The surface that this nanobody covered on NrdR, a bacterial transcriptional repressor, was mostly helical. It combined exposed aromatic and aliphatic side chains with charged ones, and took in neighbouring loops and a small piece of strand.

The target sequence was: MICPFCSHEDTKVLESRMSSEKACIRRRRECENCQQRFTTYERVEISPVMVIKKNKAKEEYSREKIIKSISNSCVKYEIEQEIIQEISARIEFGISLLGKKEITSAYIGEKILEYLKPVNEIAYLRYLTVFKKFETIEDLYKEINLSGKTLTFSN

The starting nanobody was: EVQLVESGGRLVRTGGSLRLSCAASGLDPSNYATSWFRQAPGKEREVVADIWPGRGFTWHADFVKGRFTISRDNAKNTVYLQMNSLKPEDTAVYYCARGNLEYPAILSHWGQGTQVTVSS

Predicted complex (target, then binder):
Amino acid sequence: MICPFCSHEDTKVLESRMSSEKACIRRRRECENCQQRFTTYERVEISPVMVIKKNKAKEEYSREKIIKSISNSCVKYEIEQEIIQEISARIEFGISLLGKKEITSAYIGEKILEYLKPVNEIAYLRYLTVFKKFETIEDLYKEINLSGKTLTFSN
Amino acid sequence: EVQLVESGGRLVRTGGSLRLSCAASGLDPSNYATSWFRQAPGKEREVVADIWPGRGFTWHADFVKGRFTISRDNAKNTVYLQMNSLKPEDTAVYYCARGNLEYPAILSHWGQGTQVTVSS
């Protein structure tokens, strides 16, 4: 492990500790050249889940893209970033439970809609219009009724 | 060591009710989402319901909405699934899964499952 302070190539491990809640090994290290101490984390690398887009192209699952997509629908609304991160984490957890190596962008979009609706109905509606790309107001109305919930519009 | 124990599965008649429990030890519930999922013979896994650690937001799959309710007791580190108006298609092994919010793909745990059987 290269020292981040002096770039020396040899460091000693002073302590190792498992962190089951962070899925990693925490190691306390000391540089053999400059004697500075630092911490490293060792994580399991797993094969990425592939997302199949509407055009059949495949790309790797990206937590960052999911968070950005949700955040764009929440602009101008008082939705905490922690809630957006929890939605993203729950989608990722659900994907891992399915045990599949590939998943559609449609599945991810539907999950975002399901989690946004109880949080903020306007953000839900904004995401829905981008995700479904309705051509008519009747199509939007039909989709809202199919969700099984009544939307309340404020003045 | 994380341990999860599902309990409460049994045989019930159509229209009946059942409450499943998922007791956990060795994890901090504030860092974990909890999901119930099920699998019937020859079928793929289905996520049934989940509950979040923070504000306690809940989600239920459309095929169980109005019939099943997920809830929690943080003092006992236990999550429940109240199942009402049971149908034969609800017959499955039910599993309780806990996923770490930061590393949900790596730190996920589930128990042995509990069998629910709904007779005609």

Residues are numbered sequentially along each chain, not by an antibody scheme. Each round made one mutation in the best design so far and compared the variant with it. All structures and effects on binding came from computation, not from measurement.

## Round 1: Ala97Lys

The Ala97Lys variant was predicted to fall far short of the starting design. In the binder's CDR3, Ala97 had rested against target Phe93 and Leu97, whereas the lysine variant could not be placed reliably on the target. A long, charged side chain was probably costly to bury against this nonpolar pair. Alanine stayed.

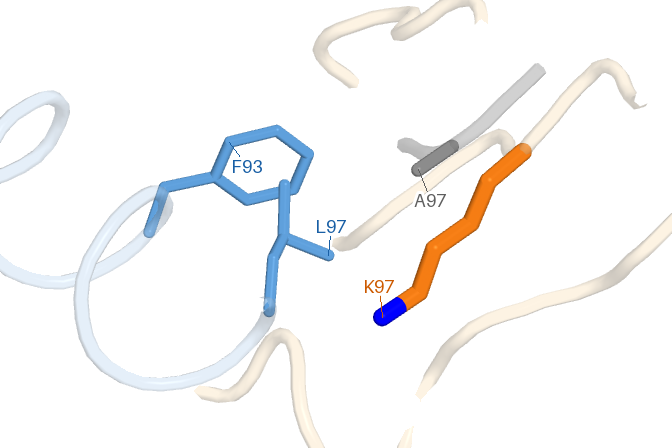
Ala97Lys beside target Phe93 and Leu97, with the old side chain in gray, the new one in orange and the target's residues in blue. Only one of the repeated predictions is pictured each time, with dashes for its possible hydrogen bonds; a bond that most other predictions lack is treated as absent in the text.

## Round 2: Ile106Ser

Ile106Ser was flagged for a large predicted loss of affinity. The CDR3 isoleucine had lain against target Ala23, and with serine no dependable binding arrangement emerged. A small hydroxyl side chain presumably could not replace the hydrophobic cover that isoleucine gave the strand. The mutation was dropped.

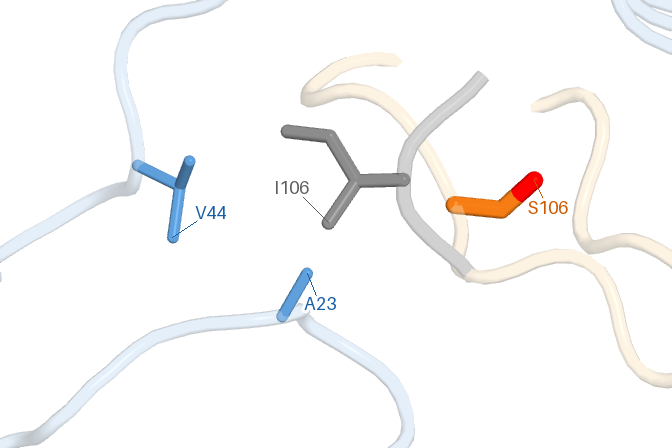
Ile106Ser near target Ala23 and Val44, with the variant laid onto the earlier design's pose.

## Round 3: Leu27Arg

When Leu27Arg was introduced, the modelled complex was about as tight as before. Neither residue at this CDR1 position touched the target consistently, which may explain why the added charge mattered little. Elsewhere, the backbone of binder Ile51 gained a hydrogen bond to target Arg90, without evident benefit. Leucine was retained.

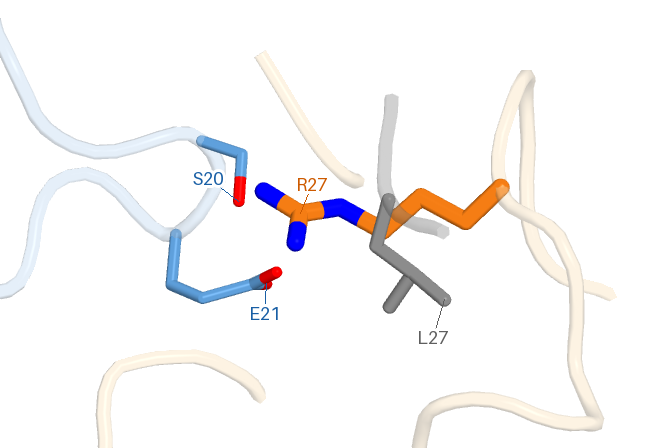
Leu27Arg, shown with target Ser20 and Glu21.

## Round 4: Ala105Gly

What Ala105Gly did to predicted binding was weaken it severely. This CDR3 alanine had only grazed target Ile46, Glu92 and Ser96, yet the glycine variant had no well-defined placement. Such light contacts did not explain the loss; glycine's greater backbone freedom may have unsettled the loop. Alanine remained.

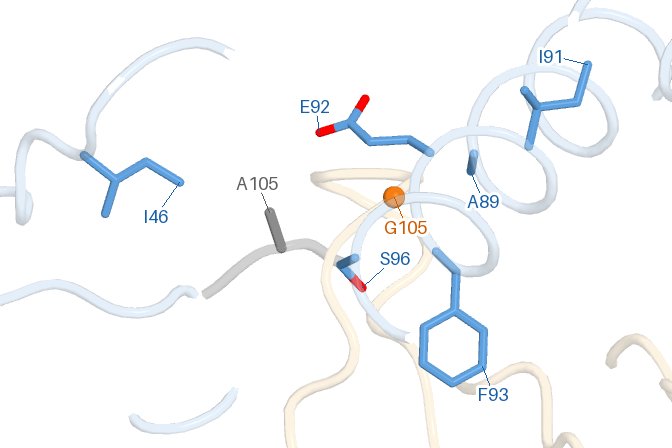
Ala105Gly laid onto the earlier design's pose, among target Ile46, Ala89, Ile91, Glu92, Phe93 and Ser96.

## Round 5: Asp28Arg

Introduced into this binder, Asp28Arg had no clear effect on computed binding. The mutation reversed a charge in CDR1, but neither side chain held a lasting contact with the target, so there was apparently no pairing to lose or gain. It was not carried forward.

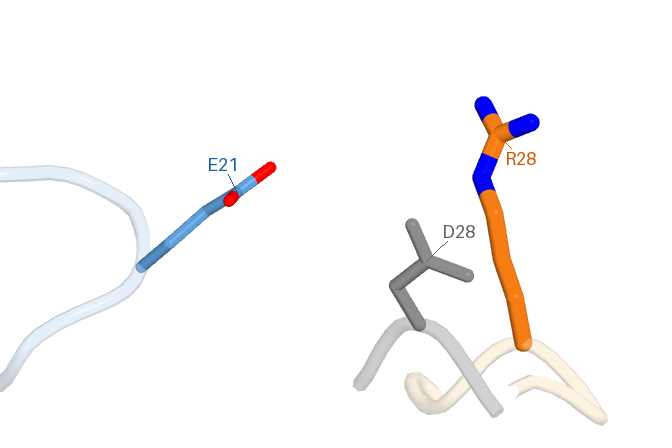
Asp28Arg, shown with target Glu21.

## Round 6: Asp50Trp

The Asp50Trp variant roughly matched the best design so far in predicted binding. In CDR2, Asp50 had formed a salt bridge with target Arg90 and a hydrogen bond to target Tyr115. Tryptophan instead lay against target Arg90, Phe93 and Leu97, and the nanobody shifted. Binder Trp52 and Leu107 reached target Phe93 and Leu97, respectively, and the backbone of binder Pro104 hydrogen-bonded to target Ser96.

In exchange, binder Glu44 and Arg55 lost their salt bridges to target Lys100 and Glu80, and binder Arg45 lost its hydrogen bond to the backbone of target Leu97. New packing seemed to offset the lost polar interactions, and aspartate was kept.

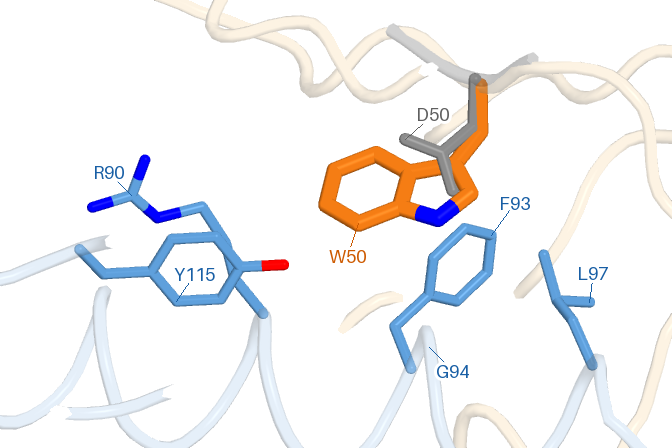
Asp50Trp with target Arg90, Phe93, Gly94, Leu97 and Tyr115, the old binder laid onto the new pose.

## Round 7: Ala97Ile

Ala97Ile registered as about neutral for predicted affinity. Isoleucine touched target Phe93 and Leu97, just as alanine had. The site could thus take a larger nonpolar residue, suggesting that lysine's difficulty lay more in charge than in bulk. Alanine again stayed.

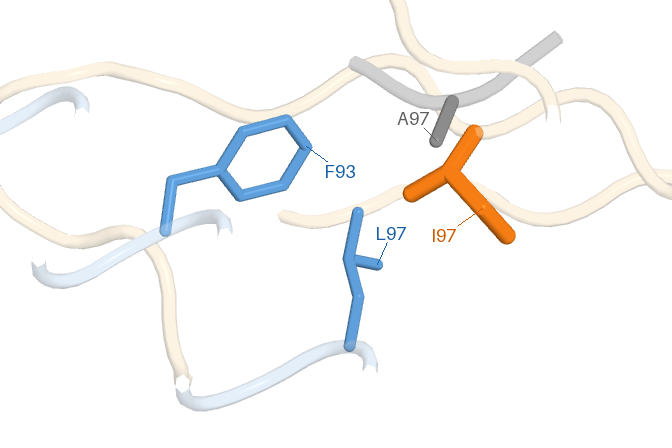
Ala97Ile beside target Phe93 and Leu97.

## Round 8: Gly99Phe

With Gly99Phe in place, the complex was predicted to be tighter. The CDR3 glycine had scarcely reached target Phe93, while the new ring packed against target Ala89, Arg90 and Phe93. Binder framework residues Phe37 and Trp110 also gained contact with target Phe93.

Fuller burial of this helical face probably outweighed the polar links that disappeared: those from binder Glu44, Arg45 and Trp59 to the target's Lys100, Leu97 backbone and Glu114, respectively. The variant became the best design so far.

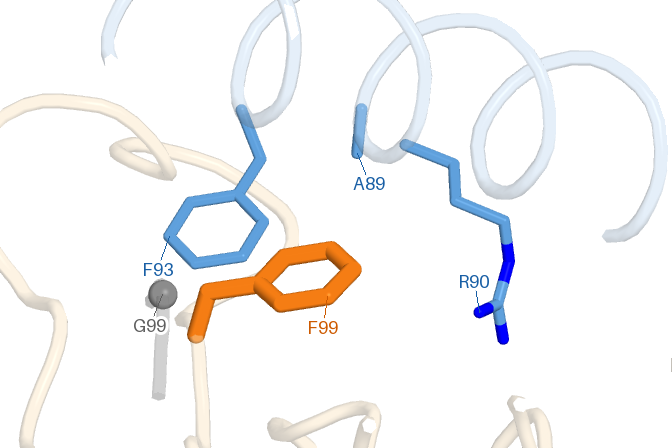
Gly99Phe beside target Ala89, Arg90 and Phe93.

## Round 9: Phe57Tyr

Phe57Tyr left predicted binding much as it was in the Gly99Phe design. The CDR2 ring kept its contact with target Val119 and, as tyrosine, also touched target Ile83. The added hydroxyl showed no hydrogen bond to the target, and either ring appeared to serve. Phenylalanine was retained.

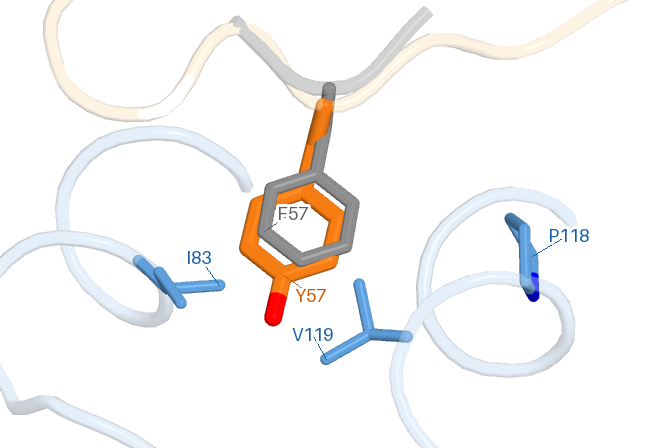
Phe57Tyr with target Ile83, Pro118 and Val119.

## Round 10: Leu101Ile

In this binder, Leu101Ile improved computed binding. The CDR3 leucine had touched target Glu86, and isoleucine reached target Ala89 as well. In CDR2, Trp52 gained packing against target Tyr115, and the Gly54 backbone gained a hydrogen bond to target Glu86. Since the isomers have the same size, branching nearer the backbone may have fitted the helix more closely. The mutation was carried forward with Gly99Phe.

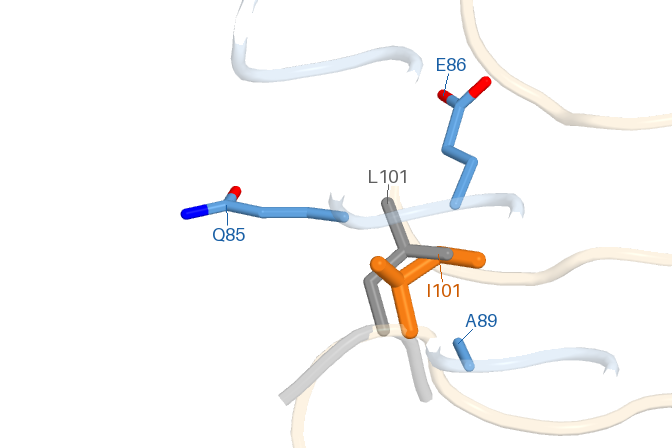
Leu101Ile beside target Gln85, Glu86 and Ala89.

## Round 11: Leu107Phe

The Leu107Phe variant was predicted to underperform the best design so far. In CDR3, leucine had rested on target Ala23, and phenylalanine extended to target Ser20 and Glu21 too. Binder Asp50 gained a hydrogen bond to target Tyr115 and binder Trp59 met target Glu114, but binder Gly54 lost its backbone bond to target Glu86. The wider contact did not readily explain the decline, though a rigid ring may have suited the polar loop poorly. Leucine stayed.

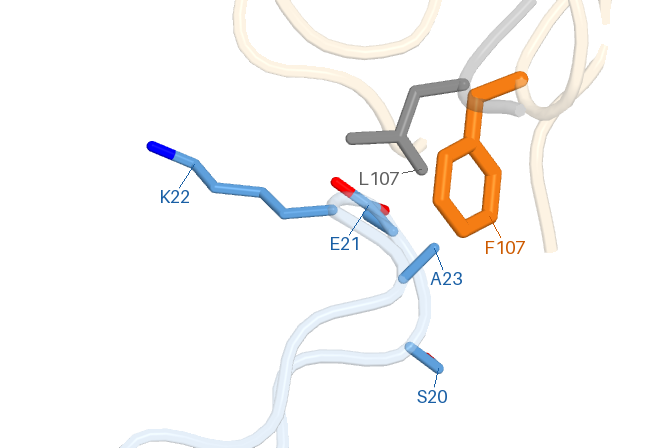
Leu107Phe with target Ser20, Glu21, Lys22 and Ala23.

## Round 12: Trp52Phe

Trp52Phe was flagged for a predicted gain in affinity. The smaller CDR2 ring still packed against target Glu86, Arg90 and Tyr115, although it gave up tryptophan's hydrogen bond to the backbone of that glutamate. Binder Asp50 traded packing on target Arg90 for packing and a hydrogen bond with target Tyr115. Binder Arg55 settled against target Glu80, while binder Phe57 lost touch with target Ile83.

The compact ring may have let its neighbours seat more favorably. The mutation joined Gly99Phe and Leu101Ile in the best design so far.

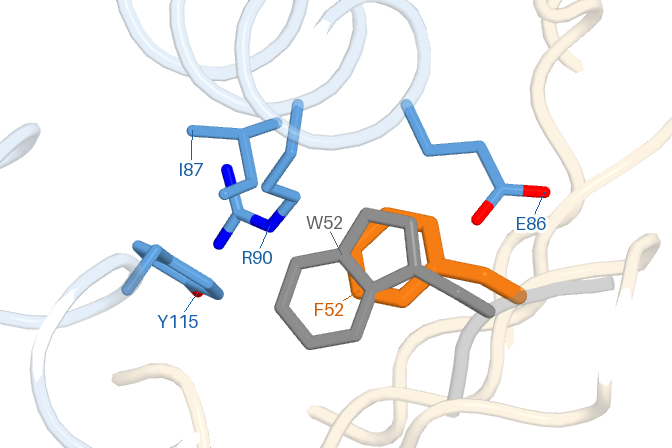
Trp52Phe among target Glu86, Ile87, Arg90 and Tyr115.

## Round 13: Gly54Thr

When Gly54Thr was introduced, the modelled complex was essentially no different in strength. Threonine kept this CDR2 position's backbone hydrogen bond to target Glu86, bonded to it through the side chain too, and touched target Glu82 and Ile83. Binder Asp50 regained packing on target Arg90, while binder Trp59 lost its bond to the backbone of target Glu114. These changes may have cancelled, and glycine was kept.

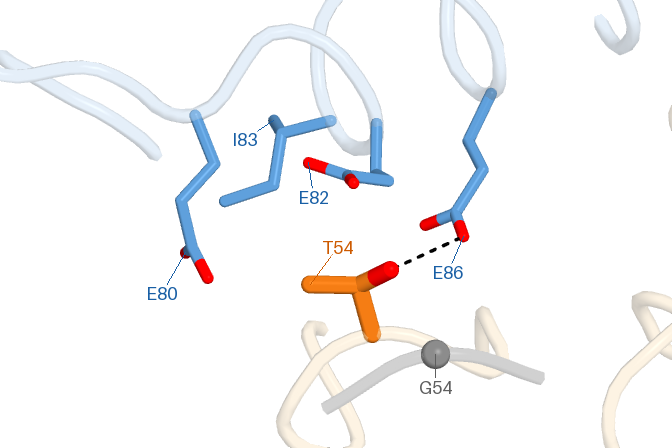
Gly54Thr with target Glu80, Glu82, Ile83 and Glu86.

## Round 14: Glu102Arg

What Glu102Arg did to predicted binding was negligible. Both residues hydrogen-bonded to target Arg63 through the CDR3 backbone. Such a bond needs no particular side chain, which probably explained why even a charge reversal was tolerated. Glutamate remained.

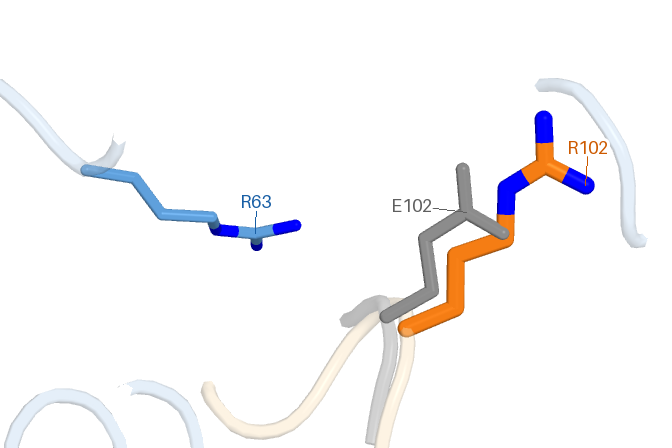
Glu102Arg beside target Arg63.

## Round 15: Asn31Lys

Placed in this binder, Asn31Lys had no appreciable effect on computed binding. Both CDR1 side chains merely brushed target Glu21, and lysine formed no salt bridge despite its complementary charge. Binder Ala97 lost contact with target Phe93 at no apparent cost. The mutation was set aside.

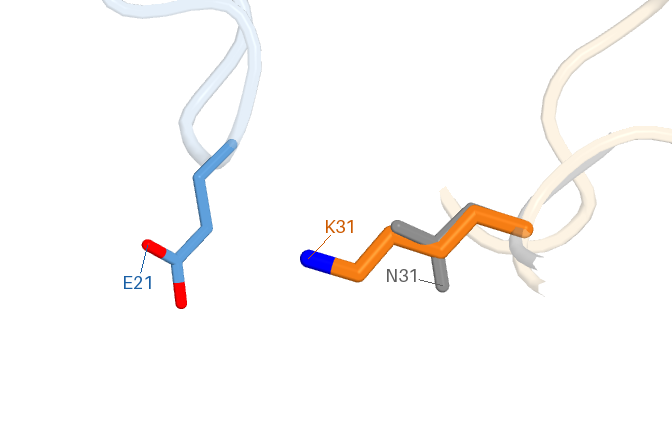
Asn31Lys near target Glu21.

## Round 16: Asp50Ile

The Asp50Ile variant stood far below the best design so far in predicted binding. Aspartate had paired with the charge of target Arg90 and both touched and hydrogen-bonded to target Tyr115; with isoleucine, no trustworthy model of the complex emerged. Tryptophan had been tolerated here in an earlier background, so the lost charge was unlikely to be the whole cause. Isoleucine perhaps removed the polar interactions without offering a broad ring in compensation. Aspartate stayed.

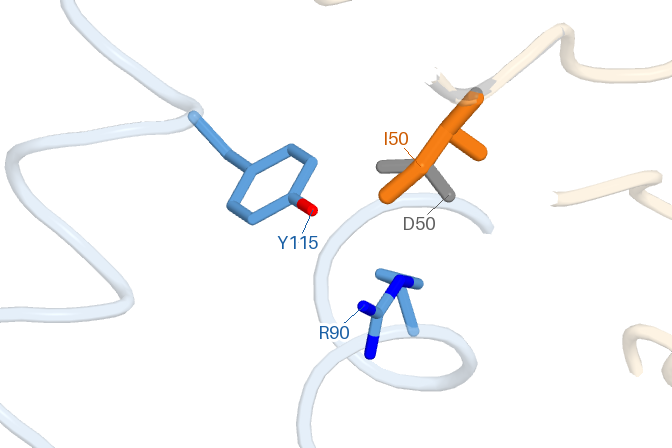
Asp50Ile with target Arg90 and Tyr115, the variant laid onto the earlier design's pose.

## Round 17: Arg55Ser

Arg55Ser registered as making little difference to predicted affinity. The CDR2 arginine had packed against target Glu80 and formed a salt bridge with it. Serine instead touched target Ile83 and hydrogen-bonded to target Glu86 through both backbone and side chain. One polar arrangement seemed to substitute for the other, and arginine was retained.

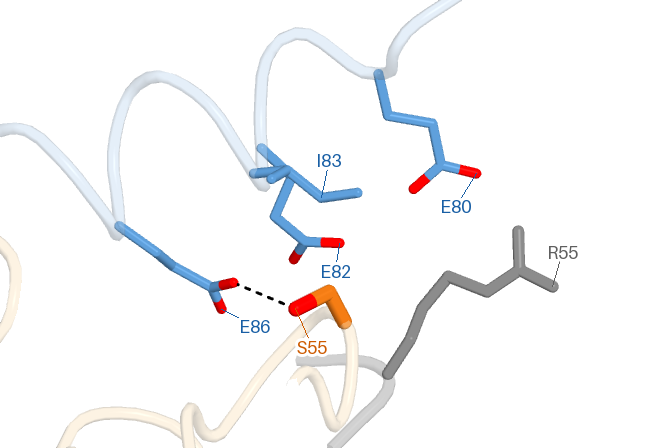
Arg55Ser with target Glu80, Glu82, Ile83 and Glu86.

## The resulting design

The best design overall carried Trp52Phe, Gly99Phe and Leu101Ile. It was predicted to bind far better than the starting nanobody, and its interface was modelled with confidence.

Its sequence was: EVQLVESGGRLVRTGGSLRLSCAASGLDPSNYATSWFRQAPGKEREVVADIFPGRGFTWHADFVKGRFTISRDNAKNTVYLQMNSLKPEDTAVYYCARFNIEYPAILSHWGQGTQVTVSS

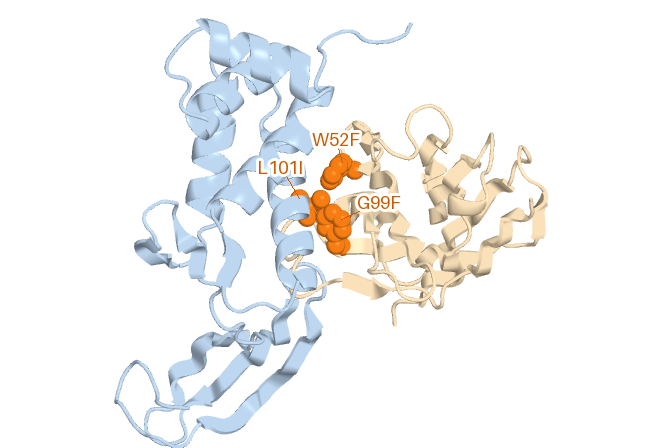
The whole final complex, with the target in pale blue, the binder in pale orange and the side chains that differ from the start as orange spheres.

## What the target asked of a binder

The predictions favored nonpolar cover over the target helix bearing Ala89, Phe93 and Leu97. The binder supplied it with an aromatic ring at 99, isoleucine in preference to leucine at 101, and alanine or isoleucine at 97, alongside the unvaried Phe37, Pro104 and Trp110. Around target Arg90 and Tyr115, they favored phenylalanine over tryptophan at binder position 52, next to an aspartate at 50 that engaged both target residues. Tryptophan at 50 was a comparable alternative in the starting design. Toward target Ala23 and its neighbours, they favored keeping binder Ala105, Ile106 and Leu107.

The binder changes to avoid were lysine at 97, glycine at 105, serine at 106, isoleucine at 50 and, less severely, phenylalanine at 107. Positive charge in CDR1 or at 102 offered no predicted advantage, nor did hydroxyl side chains at 54, 55 or 57. The predicted gains came from fitting hydrophobic side chains of suitable size and shape along the target helix from Glu86 to Phe93.